User: The target is small ribosomal subunit protein bS6 from Chloroflexota: MHNYELVYILQADLDEATLAATVDSIETLIKNSKGEIVKVDRWGKRHLAYPIRKMNEGYYVFISLQLNPNEVANIKRSLGYNEQVLRYLVVRVD
The starting nanobody, numbered sequentially along its chain, is: DVQLVESGGGLVQPGGSLRLSCAASGFPFSSYYMGWFRQAPGKEREFIGAINWSGGGTYYAVSEKGRFTISRDNSKNTLYLQMNSLRPEDTAVYYCAAALDPRTLYLFSYEVYWGQGTLVTVSS

Predicted structure:
């Protein structure tokens, strides 16, 4: 188990139900990977430093978590297939 | 005026090593998190890693597989990136960046100071 920070950026124009479902699915993905969520920090809508899919804003969520390094690839893959996710980054914190 | 100037890029063969430098001026270097990014042609700019104020804590994107090491020398206002076991997919423009906190840095916030970049080409 190592310390990670996951940041993901959702499309800023999602309706409330889709937003909630997407956040829930990502937390479920972490739990199913035997990860432990330490903190979820929603920054909300922020301007992007450069446009993604012609959008100038994104909805930012940070998750501090503990995860076995062997599970990181699966989490990254699942995030990459998520249509609602504009960008994600997994950072090892040490 | 804030200045970040990358250097050390160039042509290198696969399996080789390269050390990039970033000379900083115009801000209190020892009070900032510093980071490295890269952008391959036709791709989005990608976070590589960051280092805290003192150099005692480092942050690496998990896509980086332990081949890169970030360090800093606050007495010289200089940030370094040591790259080993280079591969053709490491070909990119490499950027130095500065921010007051690591989340601002690795999220490409508008509050980040950017260098102009140095080109690294990995090719036989």
């Amino acid at each position: 188990m190592h310390n990670y920070e996951l940041v993901y950026i959702l499309q800023a124009d999602l309706d409330e139900a889709t937003l909630a479902a997407t956040v829930d699915s990502i937390e479920t993905l972490i739990k199913n990977s035997k990860g432990e969520i330490v903190k979820v920090d929603r920054w909300g809508k922020r301007h992007l430093a450069y446009p993604i899919r012609k959008m100038n804003e994104g909805y930012y969520v940070f998750i501090s978590l503990q995860l076995n390094p062997n599970e990181v690839a699966n989490i990254k893959r699942s995030l990459g297939y998520n249509e609602q996710v504009l960008r994600y980054l997994v950072v090892r914190v040490d | 005026d804030v200045q970040l100037v990358e250097s050390g890029g160039g042509l290198v063969q696969p399996g080789g090593s390269l050390r990039l430098s970033c000379a900083a001026s115009g801000f209190p270097f020892s009070s900032y998190y510093m980071g490295w990014f890269r952008q391959a042609p036709g791709k989005e700019r990608e976070f590589i890693g960051a280092i805290n104020w003192s150099g005692g804590g480092t942050y690496y994107a998990v896509s980086e597989k332990g081949r890169f090491t970030i360090s800093r020398d606050n007495s010289k206002n200089t940030l370094y990136l040591q790259m080993n076991s280079l591969r053709p997919e490491d070909t990119a423009v490499y950027y130095c960046a500065a921010a007051l906190d690591p989340r601002t840095l690795y999220l490409f916030s508008y509050e980040v100071y950017w260098g102009q970049g140095t080109l690294v080409t990995v090719s036989s």

Expert: All structures and binding outcomes here are predictions from modeled complexes, not measurements.

User: After the binder's F108W mutation in CDR3, does binding go down?

Expert: The starting design has no reliable placement on the target, so F108's contacts are unknown. Predicted binding stays about level. The candidate cannot be placed reliably either, and the starting design remains the current lead.

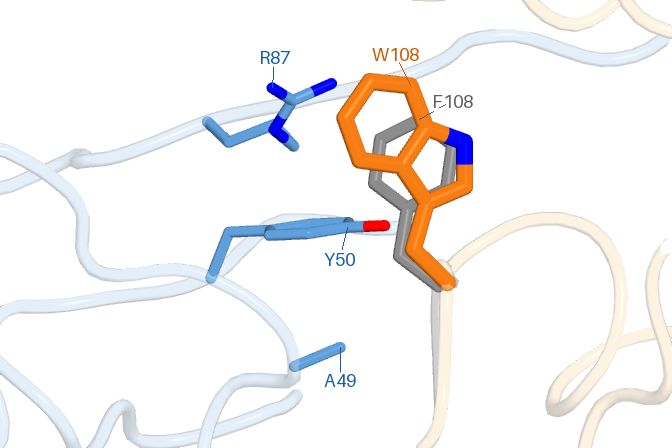
F108W is shown with the old side chain gray, the new one orange, and target A49, Y50 and R87 blue. Throughout, dashed lines are the polar contacts of just the one model drawn; the discussion ignores those that don't recur across predictions.

User: Would you expect G57T in CDR2 to loosen the binder's hold?

Expert: G57 likewise has no contacts that can be assigned. The predicted hold tightens greatly, making this the current lead. The binder now settles into a defined position, with T57 just grazing target V93 and D94. So little contact hardly explains the gain, but replacing flexible glycine with beta-branched threonine may steady the CDR2 backbone.

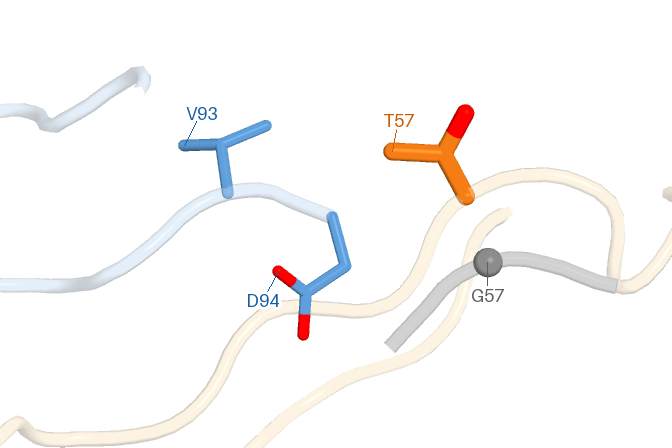
G57T is shown with target V93 and D94.

User: Does R103S, in CDR3, retain less affinity than the current lead?

Expert: R103 forms salt bridges with target E5 and D41 and rests against W43 and F62. The candidate retains less predicted affinity, so arginine stays. Serine keeps only the W43 contact, while binder L107 leaves target F62 and gains a backbone hydrogen bond to target Y60. A short, neutral side chain probably cannot replace arginine's reach and charge beside these acidic residues.

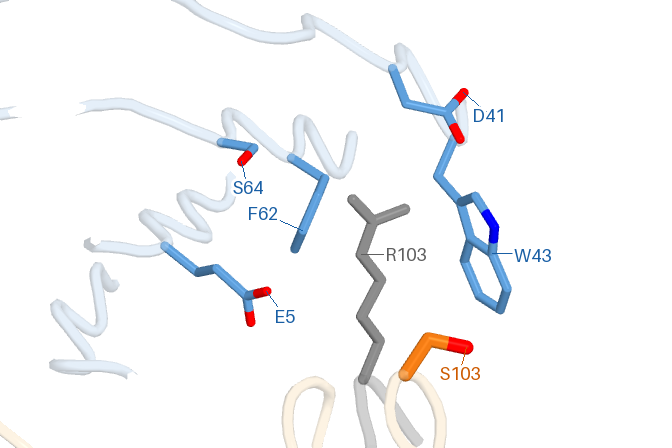
R103S is shown with target E5, D41, W43 and F62.

User: With Y106R in CDR3, does binding drop?

Expert: Y106 hydrogen-bonds to target E5 and lies against E5, F62, L89 and V91. Predicted binding drops sharply, so tyrosine stays. The candidate has no dependable binding position. Although arginine could in principle pair with E5, this largely hydrophobic patch seems to prefer an aromatic ring.

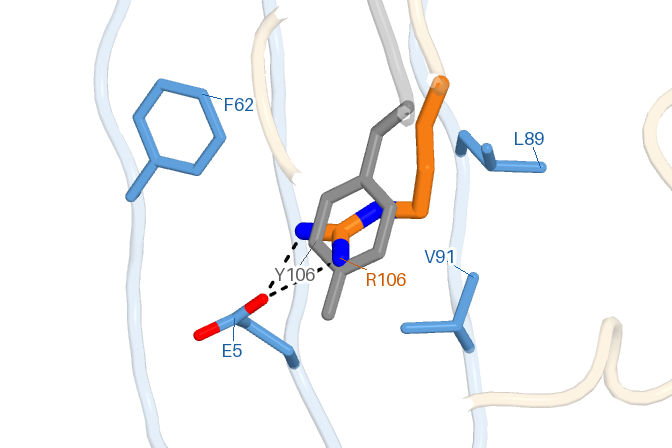
Y106R is shown with target E5, F62, L89 and V91.

User: Would G56P in CDR2 loosen the hold?

Expert: G56 only brushes target D94. The modeled hold loosens, and glycine is kept. Proline brushes D94 too, so contacts do not explain the loss. Its ring may restrict the backbone where the loop needs glycine's freedom.

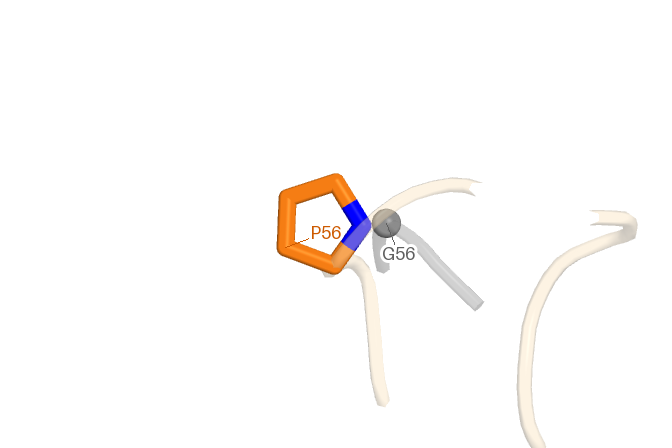
G56P is shown, with no target residue near enough to draw.

User: Does the CDR3 mutation L107I leave less affinity?

Expert: L107 sits against target V7, Y60 and F62. The candidate has more predicted affinity and becomes the current lead, carrying G57T/L107I. Isoleucine keeps target Y60 and F62 and trades V7 for W43, while binder Y106 loses contact with target L89. Branching nearer the backbone may fit this aromatic cluster better.

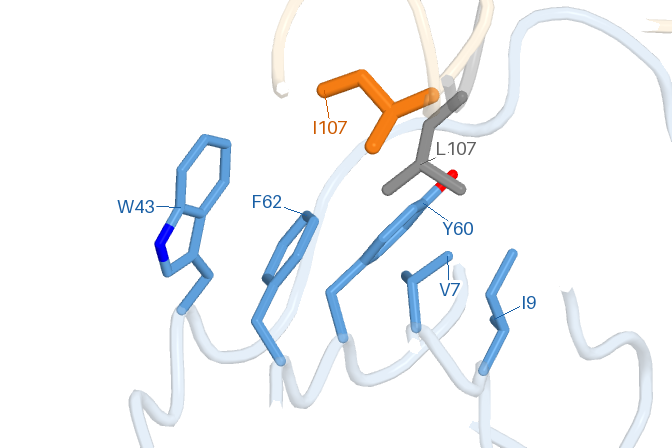
L107I is shown with target V7, W43, Y60 and F62.

User: After Y59V in CDR2, does binding go down?

Expert: Y59 lies across target V91 and V93. Computed binding goes down steeply, so tyrosine is retained. No convincing arrangement of the complex emerges with valine, which is probably too short to cover this hydrophobic stretch of target strand as the ring does.

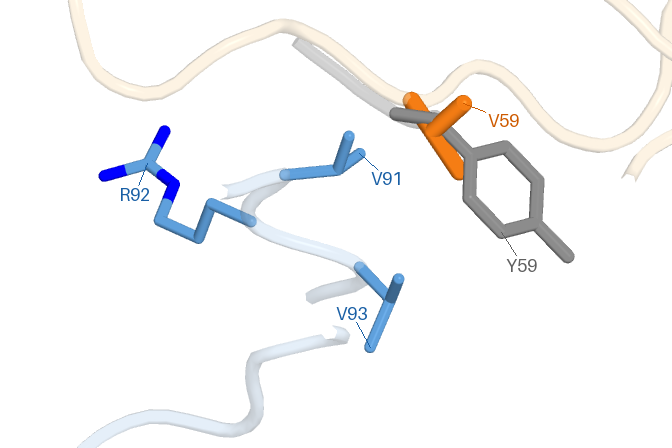
Y59V is shown with target V91, R92 and V93.

User: Would you expect R103S/Y106I to weaken the grip?

Expert: In the current lead, R103 pairs with target E5 and D41 and leans on E5, W43 and F62. Y106 hydrogen-bonds to target E5 and touches E5, F62 and V91. The predicted grip weakens greatly, and neither mutation is kept. The binder has no reliable placement. Losing both charge and ring is a plausible cause, but Y106I's own effect is not isolated.

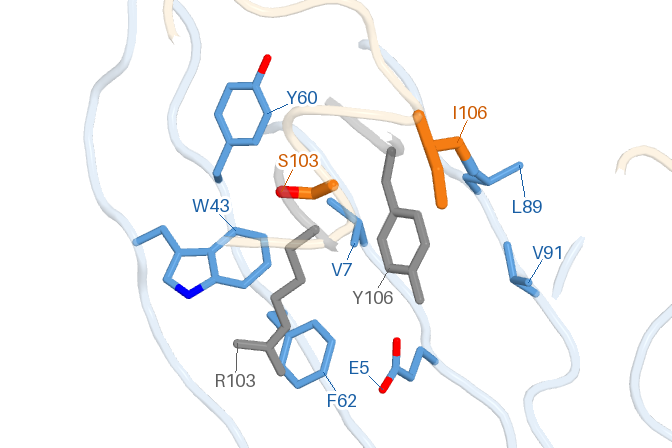
R103S/Y106I is shown with target residues including E5, W43, F62 and V91.

User: Does R103I retain less affinity than the current lead?

Expert: R103 spans the target's acidic E5 and D41 and aromatic W43 and F62. The candidate retains far less predicted affinity and is set aside. Isoleucine reaches only W43, and binder Y106 shifts its packing from target E5 toward V7 and L89. As with serine, the salt bridges vanish, suggesting that hydrophobic bulk cannot substitute for a long, positive side chain.

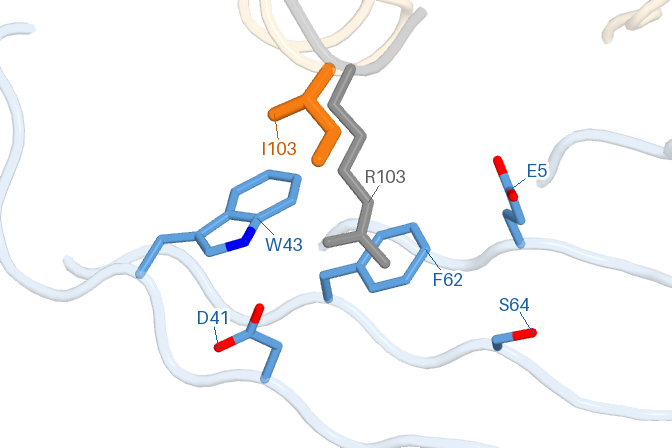
R103I is shown with target E5, D41, W43 and F62.

User: Does binding fall after Y106W?

Expert: Y106 contacts target E5, F62 and V91, with a hydrogen bond to E5. Predicted binding stays about level, leaving the current lead in place. Tryptophan covers those residues and L89, but the hydrogen bond disappears, as does binder R103's salt bridge to target E5. Extra packing may offset those losses, and an aromatic face seems to matter more than the hydroxyl.

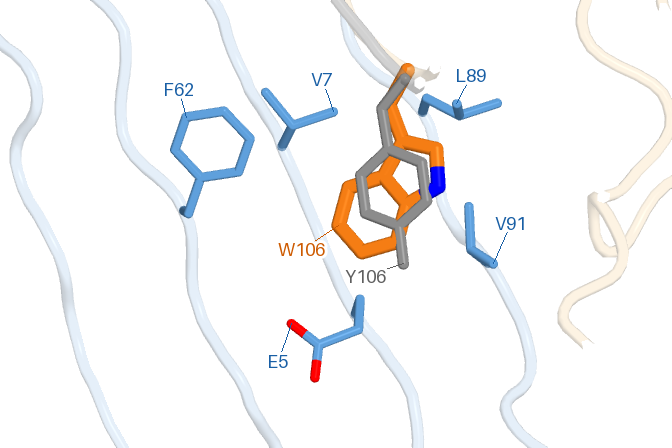
Y106W is shown with target E5, F62, L89 and V91.

User: Would T57R/I107Y loosen the hold?

Expert: T57 skims target V93 and D94, while I107 nestles against target W43, Y60 and F62. The modeled hold loosens greatly, so both mutations are dropped. The complex is too uncertain to assign contacts. Tyrosine may crowd the aromatic cluster, or arginine may unsettle CDR2, but their effects cannot be separated.

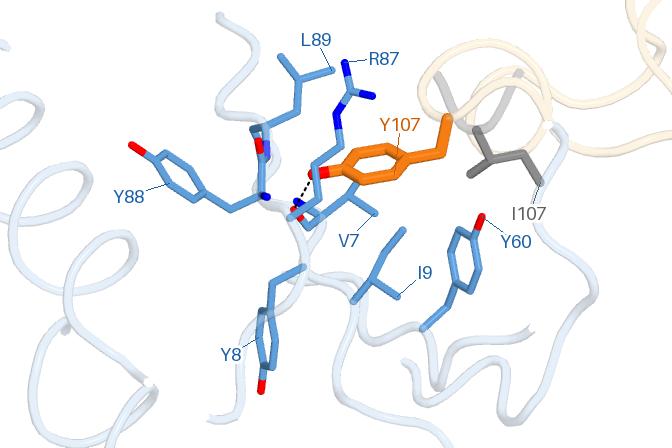
I107Y is shown with target residues including V7, I9, Y60 and L89.

User: Does the F108Q candidate retain less affinity?

Expert: In the current lead, F108 makes only glancing contact with target A49 and R87. The candidate has far more predicted affinity, so the current lead becomes G57T/L107I/F108Q. Glutamine lightly touches target A49 and Y50. Binder R103 gains a hydrogen bond to target S64, while binder Y106 loses its bond to target E5. These small shifts do not clearly explain the gain, though a polar residue may suit the interface's edge better than a poorly buried ring.

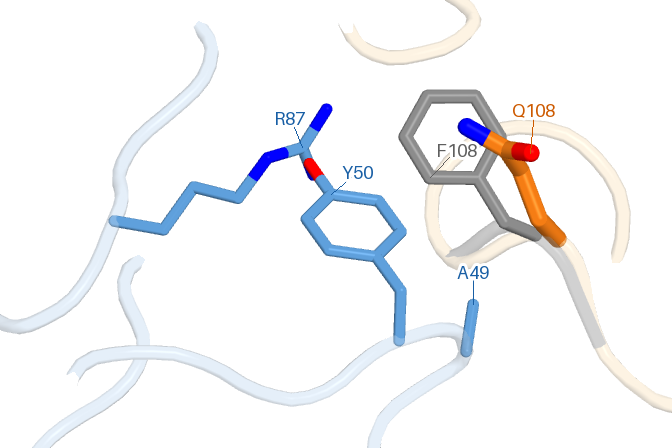
F108Q is shown with target A49, Y50 and R87.

User: After T57N, does binding go down?

Expert: T57 grazes target V93 and D94. Predicted binding goes down, so threonine stays. Asparagine grazes only D94, binder Y59 loses contact with target V91, and binder R103 loses its bond to target S64. Threonine's branching, absent in both glycine and asparagine, may help position its neighbors.

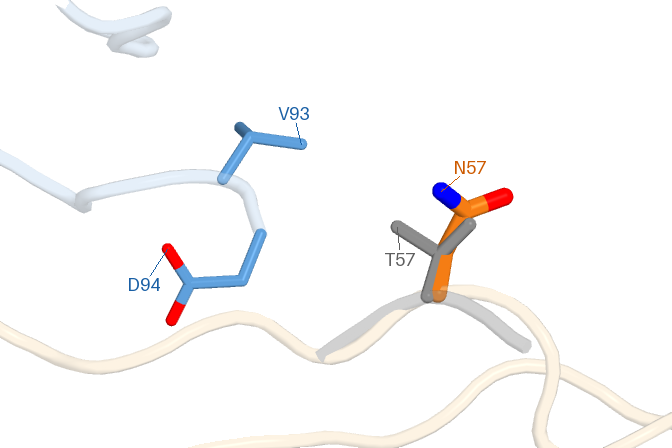
T57N is shown with target V93 and D94.

User: Would you expect W53P/T104L, in CDR2 and CDR3 respectively, to loosen the hold?

Expert: Neither W53 nor T104 touches the target consistently. The predicted hold tightens, and both mutations join the current lead. P53 makes no lasting contact, but L104 rests on target W43. Binder Y106 regains its hydrogen bond to target E5, and binder E111 forms a salt bridge with target R46. Binder R103 gives up its salt bridge to target E5 and its bond to S64. Leucine's hydrophobic contact may help, but proline could also shape CDR2, so neither earns the credit alone.

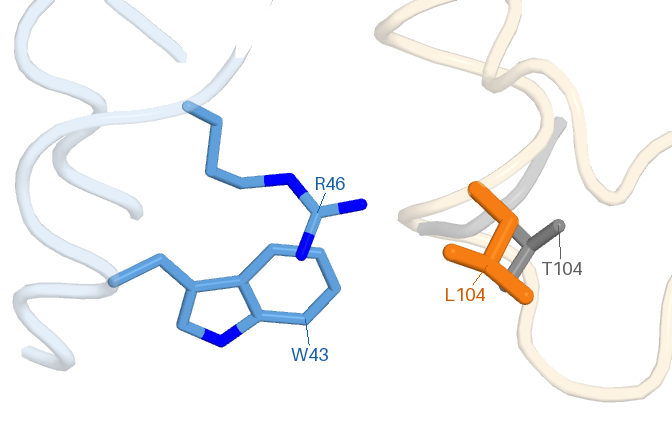
T104L is shown with target W43 and R46.

User: Does T58N, in CDR2, retain less affinity than the current lead?

Expert: T58's backbone hydrogen-bonds to the backbone of target D94. Predicted affinity is about the same, and threonine stays. Asparagine preserves that bond, presumably because it does not involve the side chain.

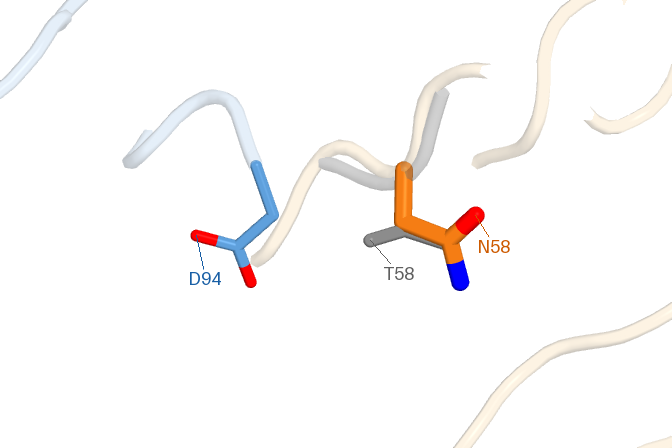
T58N is shown with target D94.

User: With T58V, does binding decline?

Expert: T58 again offers its main-chain bond to target D94. Computed binding stays roughly level, and the current lead is unchanged. Valine keeps the bond too. Polar and nonpolar residues fare alike, suggesting that this position contributes mainly through its backbone.

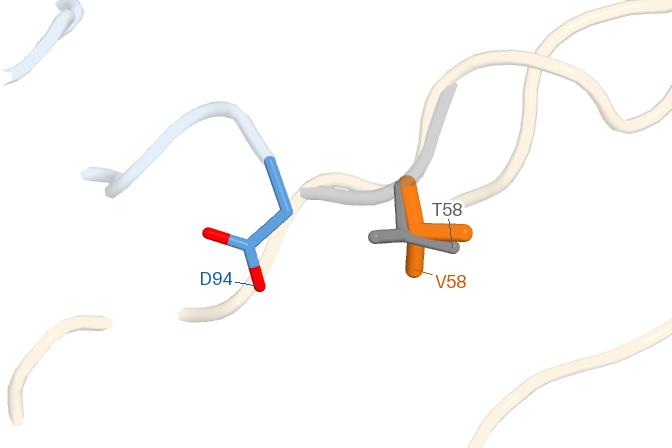
T58V is shown with target D94.

User: Which candidate ranks best overall?

Expert: W53P/G57T/T104L/L107I/F108Q ranks best, with a confidently modeled interface and far better predicted binding than the start.
Its sequence is: DVQLVESGGGLVQPGGSLRLSCAASGFPFSSYYMGWFRQAPGKEREFIGAINPSGGTTYYAVSEKGRFTISRDNSKNTLYLQMNSLRPEDTAVYYCAAALDPRLLYIQSYEVYWGQGTLVTVSS

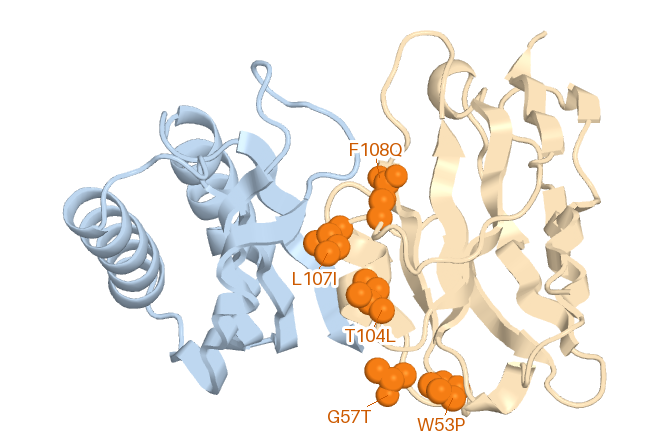
The whole complex shows the target in pale blue, the binder in pale orange, and side chains differing from the start as orange spheres.

User: What does this target want from a binder?

Expert: The predictions favor a CDR3 that matches the acidic and hydrophobic surface of the target's strands. That means arginine at 103 to reach target D41, an aromatic ring at 106 over target F62, L89 and V91, and isoleucine at 107 against target W43, Y60 and F62. Glutamine is preferred to phenylalanine at 108, and leucine at 104 is favored together with proline at 53.

Along the target's C-terminal strand, they favor tyrosine at 59, supported by threonine at 57 and glycine at 56. Binder T58, Y60 and V62 make backbone bonds to target D94, R92 and V90 respectively, with position 58 also accepting asparagine or valine. The modeled interface includes packing by binder F47 and V62, and salt bridges from binder E44 and E111 to target R87 and R46, though no candidate varies these positions.

The predictions argue against serine or isoleucine at 103, arginine at 106, valine at 59, proline at 56, asparagine at 57, and the pairs R103S/Y106I and T57R/I107Y.